Target, a bacterial ApeI dehydratase-like domain-containing protein (possibly just one domain of it): MMDASLLPEVQACQPDGTGVLLTLYLAPDLPWFSGHFPGAALLPGVTQLHWALALARREGVMEGQFAGMDQLKFQRPLRPGMRCALSLQRHAEGRLRFEYRILQSDGEPGELASSGRVSLT

Starting design, a 66-residue minibinder: MNEEEIRKVYEEVAKKFPEDVQKTLYRMFLILVLISKENGYNFTYKEVLQFLEYDAANIEEILKEQ

Computed backbone of the complex, before any changes:
Amino acid sequence: MMDASLLPEVQACQPDGTGVLLTLYLAPDLPWFSGHFPGAALLPGVTQLHWALALARREGVMEGQFAGMDQLKFQRPLRPGMRCALSLQRHAEGRLRFEYRILQSDGEPGELASSGRVSLT
Amino acid sequence: MNEEEIRKVYEEVAKKFPEDVQKTLYRMFLILVLISKENGYNFTYKEVLQFLEYDAANIEEILKEQ
């Protein structure tokens, strides 16, 4: 049975720009990898949105309530065992931009996997 | 859309797929409900379809590889 509120292991959190940069470990036993999809496990898009919102609130980047989204892009899959960087940035218009980037072997953020912009009220 | 409307869309889509895919789609529905309740936000039908279209493309790739 899956807990829909489950958040990933955060291995690092540091200030970055107008928000934070989080290092996430995508543990292979996370429930979204079971059945999504057999033979090609990847992190669902809706889970990526949920994590961005929840972590932005926990780290104090996001104020107000989610009121919509745009500029949503899923370019590369996030797979079991990966480490990725989640960038959470507050823009001047009260919007939150999130970006997931796959970590390089040296631990620096690499290729963009996913991104989106969230409206707050 | 209220929770029941979203549930019916996910259940109708899920019935077309194997049990493991159905469980995954149910988890995604629960996440949408969680976001909706925590924020007092009702997703539009278009927004729900946007997430389902992403999932459909992934499901099609998996089925072709089998």
């Amino acid at each position: 049975m899956m807990d829909a509120s489950l958040l990933p292991e955060v291995q690092a959190c540091q200030p970055d720009g107008t928000g934070v940069l989080l290092t996430l470990y995508l543990a292979p036993d996370l429930p979204w990898f079971s059945g999504h999809f057999p033979g090609a496990a990847l992190l669902p898009g809706v889970t990526q949105l949920h994590w961005a919102l929840a972590l932005a609130r926990r780290e104090g980047v996001m104020e107000g309530q989610f009121a919509g989204m745009d500029q949503l892009k899923f370019q590369r899959p996030l797979r079991p065992g990966m480490r990725c960087a989640l960038s959470l940035q507050r823009h001047a218009e009260g919007r939150l931009r999130f970006e997931y980037r796959i970590l390089q072997s040296d631990g620096e953020p690499g290729e963009l996997a996913s991104s989106g912009r969230v409206s707050l009220t | 859309m209220n929770e029941e409307e979203i549930r019916k869309v996910y259940e109708e889509v899920a019935k077309k797929f194997p049990e493991d895919v159905q469980k995954t789609l149910y988890r995604m529905f629960l996440i949408l409900v969680l976001i909706s309740k925590e924020n007092g936000y009702n997703f539009t039908y278009k927004e729900v379809l946007q997430f389902l279209e992403y999932d459909a493309a992934n499901i099609e790739e998996i089925l072709k590889e089998q």

The site centered on a target helix bearing Gly45, Val46, Leu49, His50 and Arg57, next to a strand containing Phe66 and Met69. Target loops around Phe37 and Phe74 flanked it. The binder laid its second and third helices across this surface, with the loop between them resting on the strand. All structures and outcomes below are model predictions, and none was tested in the lab.

Round 1 made two mutations in the binder, I35W and F51K. Ile35 had packed against target Leu49, His50, Leu53 and Phe66, and Phe51 against target Gly45, Val46, Leu49, Met69, Leu72 and Phe74. Under this pair, predicted affinity went down sharply. The binder could no longer be placed with confidence. Burying a lysine among nonpolar residues was probably costly, and the tryptophan may have been too large.

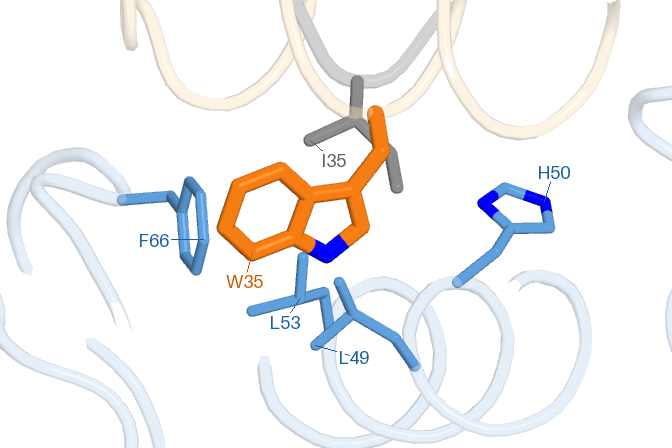
I35W overlaid on the earlier pose, with the old side chain gray, the new one orange, and target Leu49, His50, Leu53 and Phe66 blue. Throughout, dashed lines are the polar contacts of just the one model drawn; a bond that most other predictions lack is treated as absent in the text.

Round 2 combined F51I, on that same patch, with I59F, where the isoleucine had touched target Phe37. These mutations yielded a binder predicted to be about equivalent to the running best, and were not kept. Binder Ile51 reached only target Val46 and Met69, while binder Phe59 stayed on target Phe37. A smaller hydrophobic residue seemed adequate at 51.

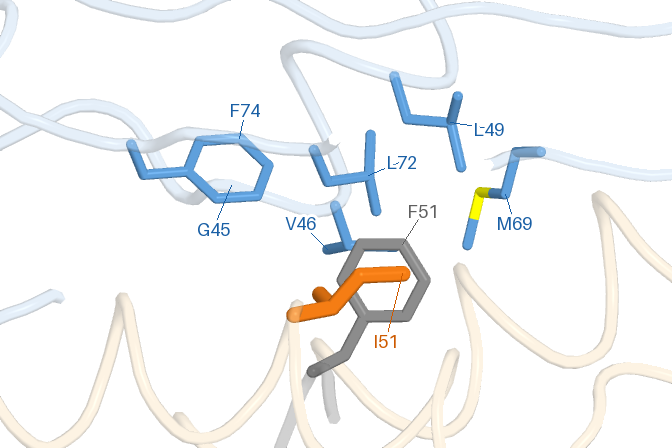
F51I among target Gly45, Val46, Leu49, Met69, Leu72 and Phe74.

Round 3 tried F51H on that patch with D20P, whose aspartate had only grazed target Gly35 and Pro38. Modeling suggested that the binder lost a great deal of affinity. No reliable pose emerged. Histidine may have been too polar despite its ring, and proline could have disturbed the second helix.

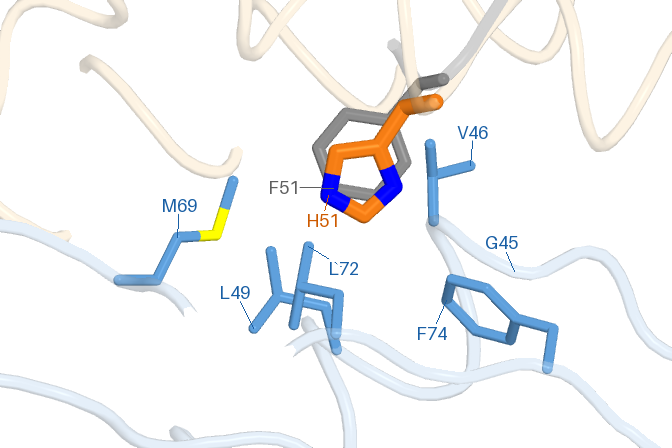
F51H with target Val46, Leu49, Met69, Leu72 and Phe74.

Round 4 paired F51M with Y54D. Both of the old rings had contacted target Gly45 and Phe74. Under these mutations, predicted affinity went up, and the variant became the running best. Binder Met51 lay against target Val46, Leu49, Met69 and Leu72, while binder Asp54 had no stable partner. Binder Asp55 gained a hydrogen bond to the backbone of target Gly45, though it had also done so in round 2 without a net benefit. Flexible, nonpolar methionine plausibly fitted the patch well, but either mutation could have supplied the gain.

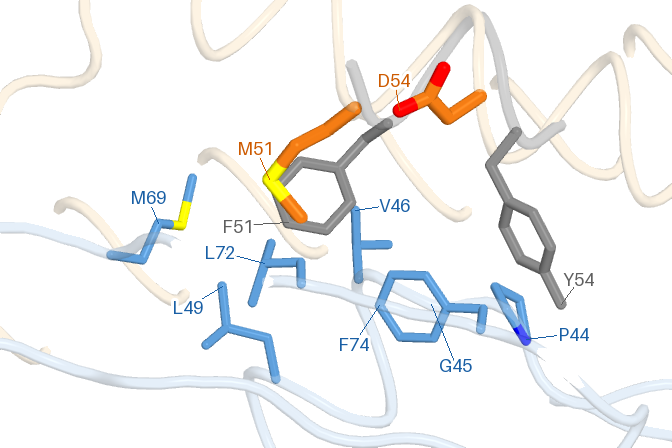
F51M and Y54D beside target Pro44, Gly45, Val46, Leu49, Met69, Leu72 and Phe74.

Round 5 changed that methionine with M51Q and added F43Y, at a loop residue resting on target Phe66 and Met69. The pair yielded a much looser predicted binder, with no trustworthy pose. An amide at 51 likely suited the hydrophobic patch poorly, although the added hydroxyl at 43 may also have hurt.

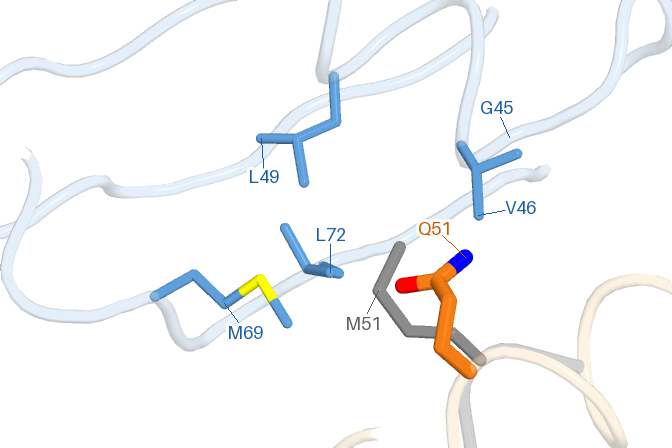
M51Q overlaid on the earlier pose, near target Val46, Leu49, Met69 and Leu72.

Round 6 put M51E on the same patch along with I31Q, where the isoleucine had sat against target Trp32, Val46, Thr47 and His50. Modeling suggested a large loss of affinity and gave no dependable complex. Both mutations put polar groups at packed positions, where shedding water was probably expensive.

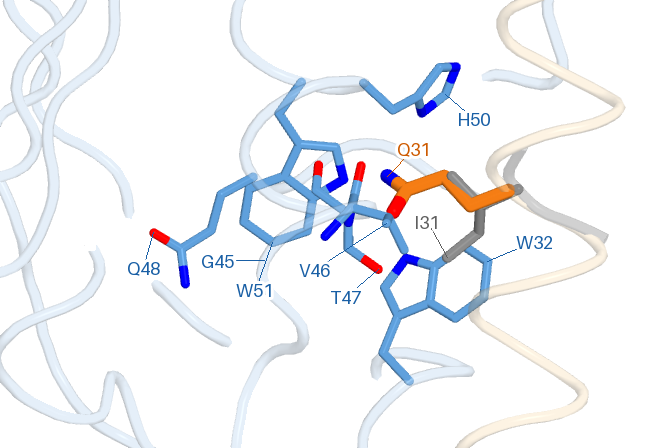
I31Q overlaid on the earlier pose, near target Trp32, Val46, Thr47 and His50.

Round 7 tested E38A and F43E. In the running best, Glu38 hydrogen-bonded to target His50, and Phe43 covered target Phe66 and Met69. Under these changes, computed affinity went down. Neither new residue held a steady contact, and the binder shifted, bringing its Leu32 onto target Leu49, Phe66 and Met69. That may have been partial compensation for the missing ring.

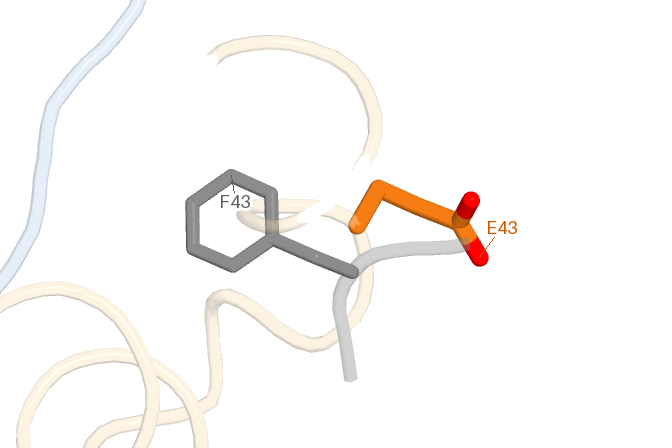
F43E, with the old binder superimposed on the new pose.

Round 8 introduced D20K and N39E. Asp20 had touched target Pro38, while Asn39 had hydrogen-bonded to target Arg57 and leaned on Phe66. The mutations yielded a far tighter predicted binder, which became the running best. Binder Glu39 formed a salt bridge with target Arg57, hydrogen-bonded to target His50 and kept the Phe66 contact. Binder Lys20 had no lasting partner. A carboxylate reaching both polar side chains was the likelier explanation, though the mutations were not tested separately.

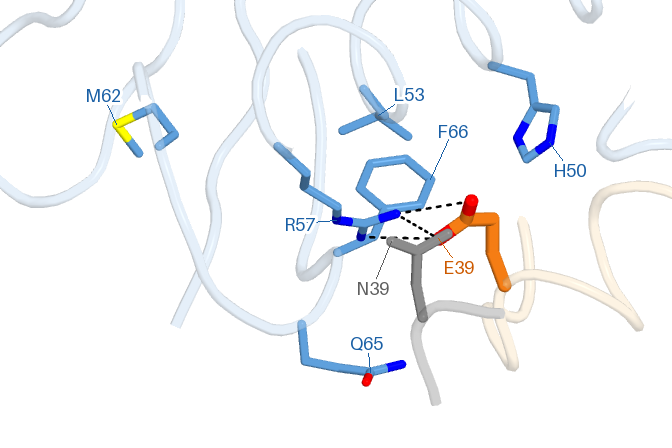
N39E facing target His50, Leu53, Arg57 and Phe66.

Round 9 made K20H and R27L. Lys20 had been free of the target, whereas Arg27 had hydrogen-bonded to the backbone of target Ser34. Modeling suggested that affinity fell steeply. Binder Leu27 settled on target Phe37, His20 found no partner, and binder Glu39 lost its bond to target His50. Nonpolar contact apparently did not replace the arginine's hold on the backbone.

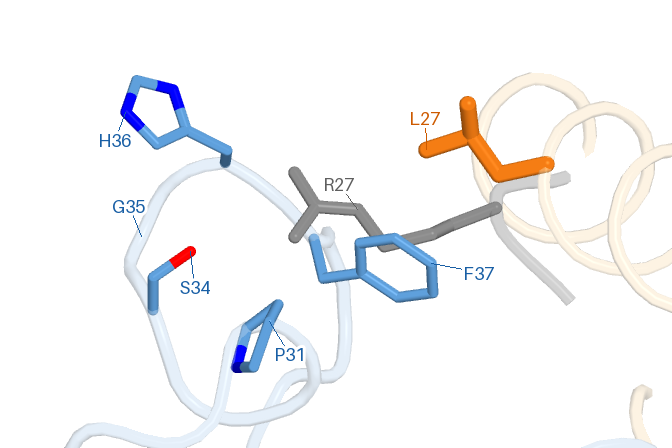
R27L beside target Pro31, Ser34, Gly35, His36 and Phe37.

Round 10 brought Y41I and N58Q. Tyr41 had lain along target Phe66, Ala67 and Gly68, and Asn58 had bonded to the backbone of target Phe74 while touching Arg76 and Pro77. Under this pair, predicted affinity held roughly steady, and the running best stayed. Binder Ile41 kept only target Phe66, and binder Gln58 only target Pro77. New hydrogen bonds from binder Glu47 and Gln50 to the backbone of target Met69 and Leu72 may have offset the losses.

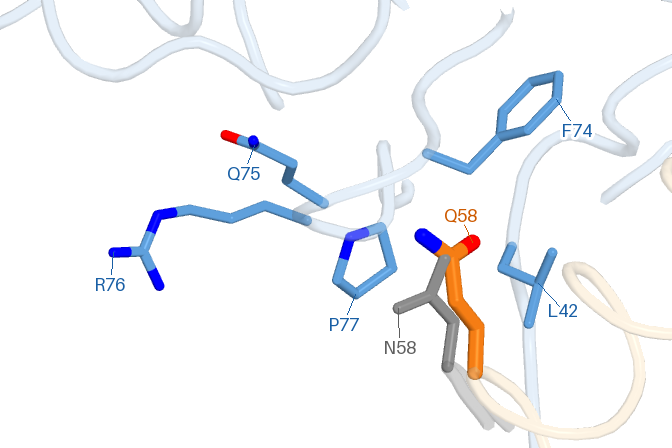
N58Q near target Leu42, Phe74, Gln75, Arg76 and Pro77.

Round 11 tried F43V and E65D. Phe43 by then spanned target Val46, Leu49, Phe66 and Met69, and Glu65 formed a salt bridge with target Arg79. The result was a looser predicted binder. Binder Asp65 preserved the bridge, but Val43 reached only target Met69, which pointed to the lost ring as the main cost.

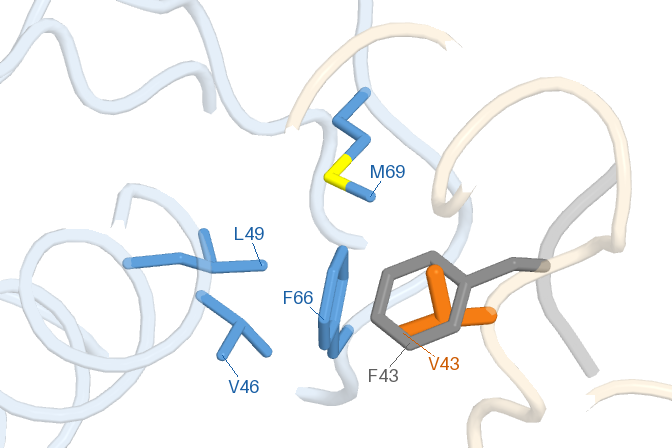
F43V with target Val46, Leu49, Phe66 and Met69.

Round 12 combined E39N with N58L. Glu39 had engaged target His50, Arg57 and Phe66, and Asn58 the target loop around Phe74. In the model, the binder lost much of its affinity. Binder Asn39 offered target Arg57 a hydrogen bond in place of the salt bridge and missed His50, while binder Leu58 touched only target Pro77. Weaker polar pairing at either position could have been responsible.

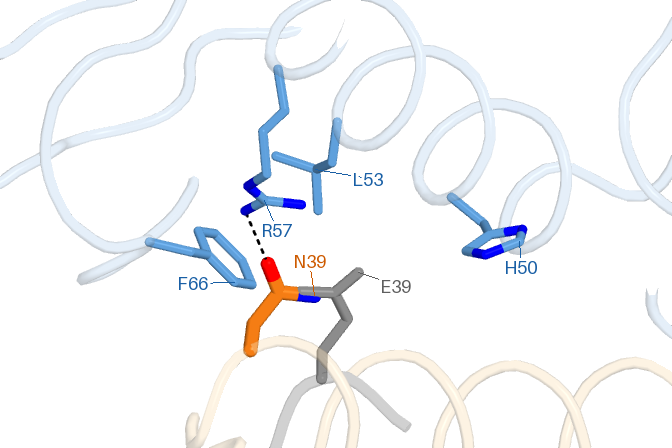
E39N opposite target His50, Leu53, Arg57 and Phe66.

Round 13 paired K20M, at a position without steady contacts, with D55L. Asp55 had touched target Pro44 and bonded to the backbone of Gly45. Under these mutations, predicted affinity dropped a long way. Binder Met20 met target Pro38, and binder Leu55 met target Leu42. Leucine's side chain cannot hydrogen-bond, so it may have left that stretch of target backbone unsatisfied.

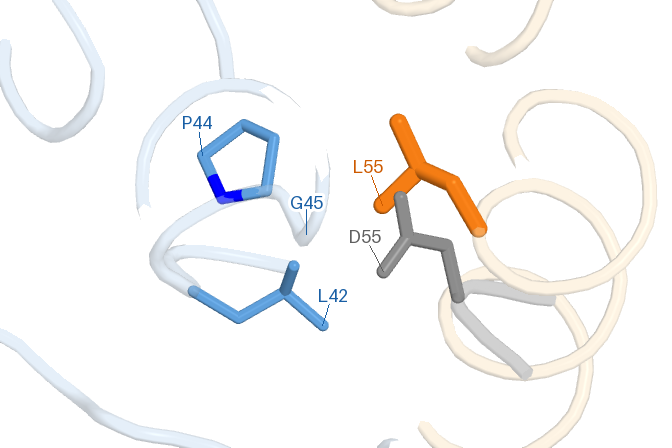
D55L near target Leu42, Pro44 and Gly45.

Round 14 tested E38L and I62W. Glu38 had rested on target Ala4, and Ile62 among target Leu42, Pro77 and Arg79. Together they yielded a far looser binder in the prediction. The pose moved, with binder Trp62 lying on target Phe37 and Pro38 and bonding to the latter's backbone, while binder Leu38 merely brushed target His50. The indole may have been too bulky for the isoleucine's niche.

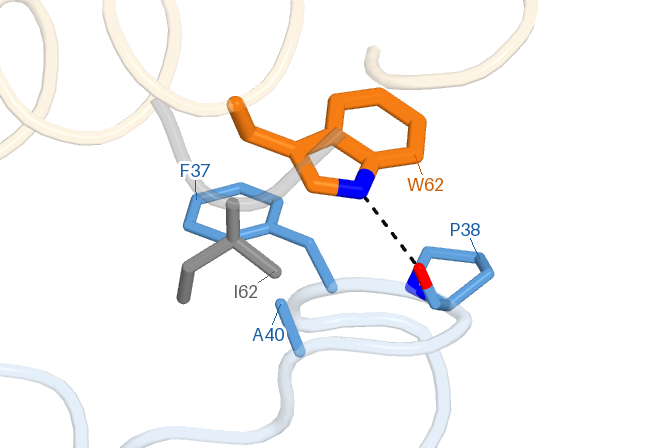
I62W near target Phe37, Pro38 and Ala40, with the old binder superimposed on the new pose.

Round 15 made R27Q and E39Y, replacing the binder's links to target Ser34 and to target His50 and Arg57. Modeling suggested a severe loss of affinity and left the binding mode uncertain. Glutamine lacks arginine's reach and charge, and tyrosine cannot supply the salt bridge, so both could have contributed.

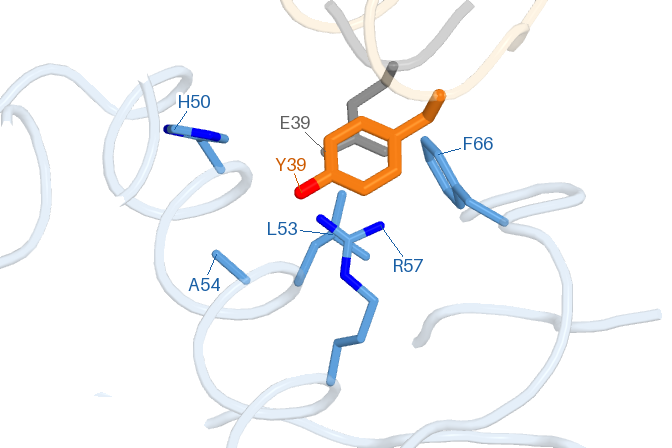
E39Y with target His50, Leu53, Ala54, Arg57 and Phe66.

Round 16 tried R27Y and Q50E. Arg27 had held the backbone of target Ser34, while Gln50 had only skimmed target Leu72. Under this pair, expected affinity went down heavily. Binder Tyr27 leaned on target Phe37, as leucine had, and binder Glu50 made no consistent contact. Losing the arginine again looked costly, although the extra negative charge may have mattered too.

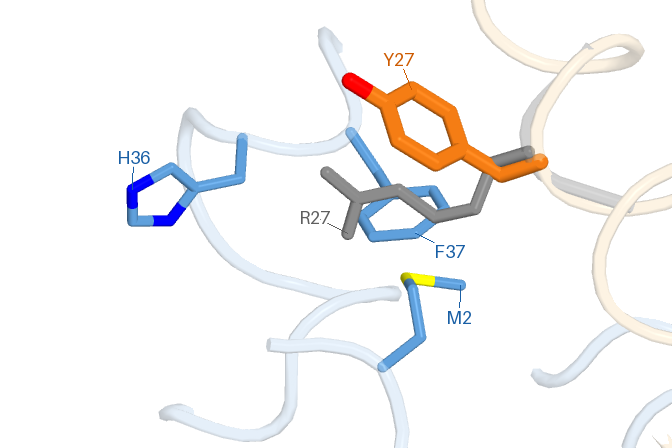
R27Y near target Met2, His36 and Phe37, with the old binder superimposed on the new pose.

Round 17 used R27L and E39D, again changing the partners of target Ser34, His50 and Arg57. This yielded a much weaker predicted binder that could not be placed reliably. Aspartate kept the charge but may have been too short. However, R27L had already featured in a large loss, so this said little about aspartate itself.

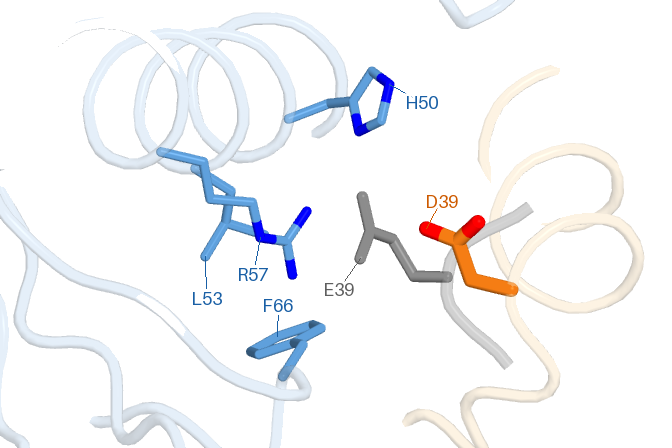
E39D overlaid on the earlier pose, near target His50, Leu53, Arg57 and Phe66.

Round 18 introduced K23W and G40N. Lys23 had lain against target Phe37, and Gly40, in the binder's loop, had no regular target contact. Modeling suggested that affinity fell greatly. Binder Trp23 touched target His36 and Phe37, and the backbone of binder Asn40 bonded to target Gln65. These contacts did not explain the loss; perhaps the loop needed glycine's flexibility.

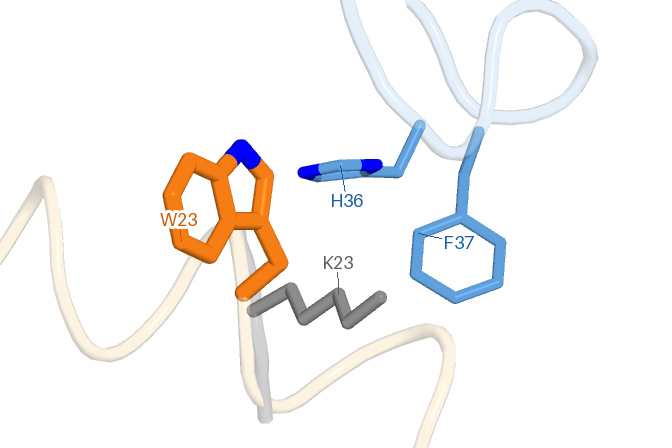
K23W beside target His36 and Phe37, with the old binder superimposed on the new pose.

Round 19 combined E39N and I62V. Glu39 had linked target His50 and Arg57, and Ile62 had nestled against target Leu42, Pro77 and Arg79. Under these mutations, predicted affinity went down sharply. Binder Asn39 again lacked the salt bridge and the bond to target His50, while binder Val62 sat on target Ala40 and Leu42. The resemblance to round 12 suggested that losing the glutamate mattered.

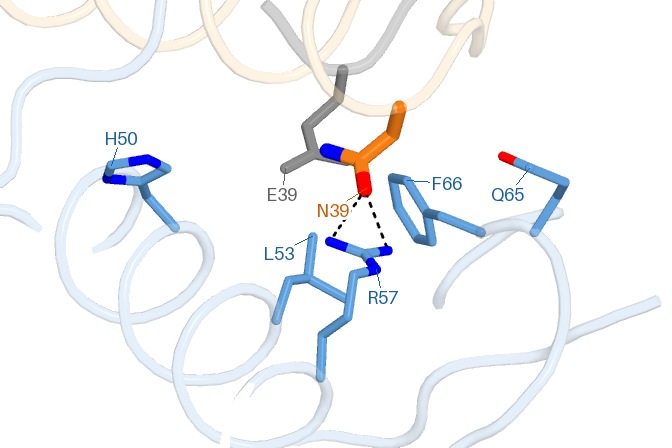
E39N with target His50, Leu53, Arg57, Gln65 and Phe66.

The best design overall came from round 8 and carried D20K, N39E, F51M and Y54D. It was predicted to bind far better than the start, with a confidently modeled interface.

Its sequence: MNEEEIRKVYEEVAKKFPEKVQKTLYRMFLILVLISKEEGYNFTYKEVLQMLEDDAANIEEILKEQ

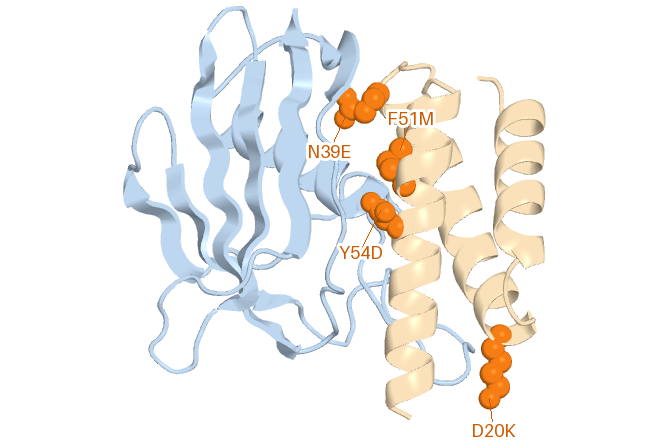
The whole final complex, with the target pale blue, the binder pale orange, and side chains that differ from the start as orange spheres.

Since mutations always came in pairs, the preferences at single positions remain inferences. The predictions favored a nonpolar center over target Val46, Leu49, Phe66 and Met69, supplied by methionine or another hydrophobic residue at binder position 51, phenylalanine at 43, and isoleucines at 31 and 35. Around it they favored specific polar partners: binder Glu39 for target His50 and Arg57, binder Arg27 for the backbone of target Ser34, and binder Asp55 for the backbone of target Gly45. Isoleucine appeared to be the preferred size at binder position 62, while 41 and 59 tolerated other hydrophobic residues and 58 tolerated glutamine. The predictions argued against polar or charged side chains in the center, shrinking the residue at 43, and trading the surrounding hydrogen bonds and salt bridge for hydrophobic bulk.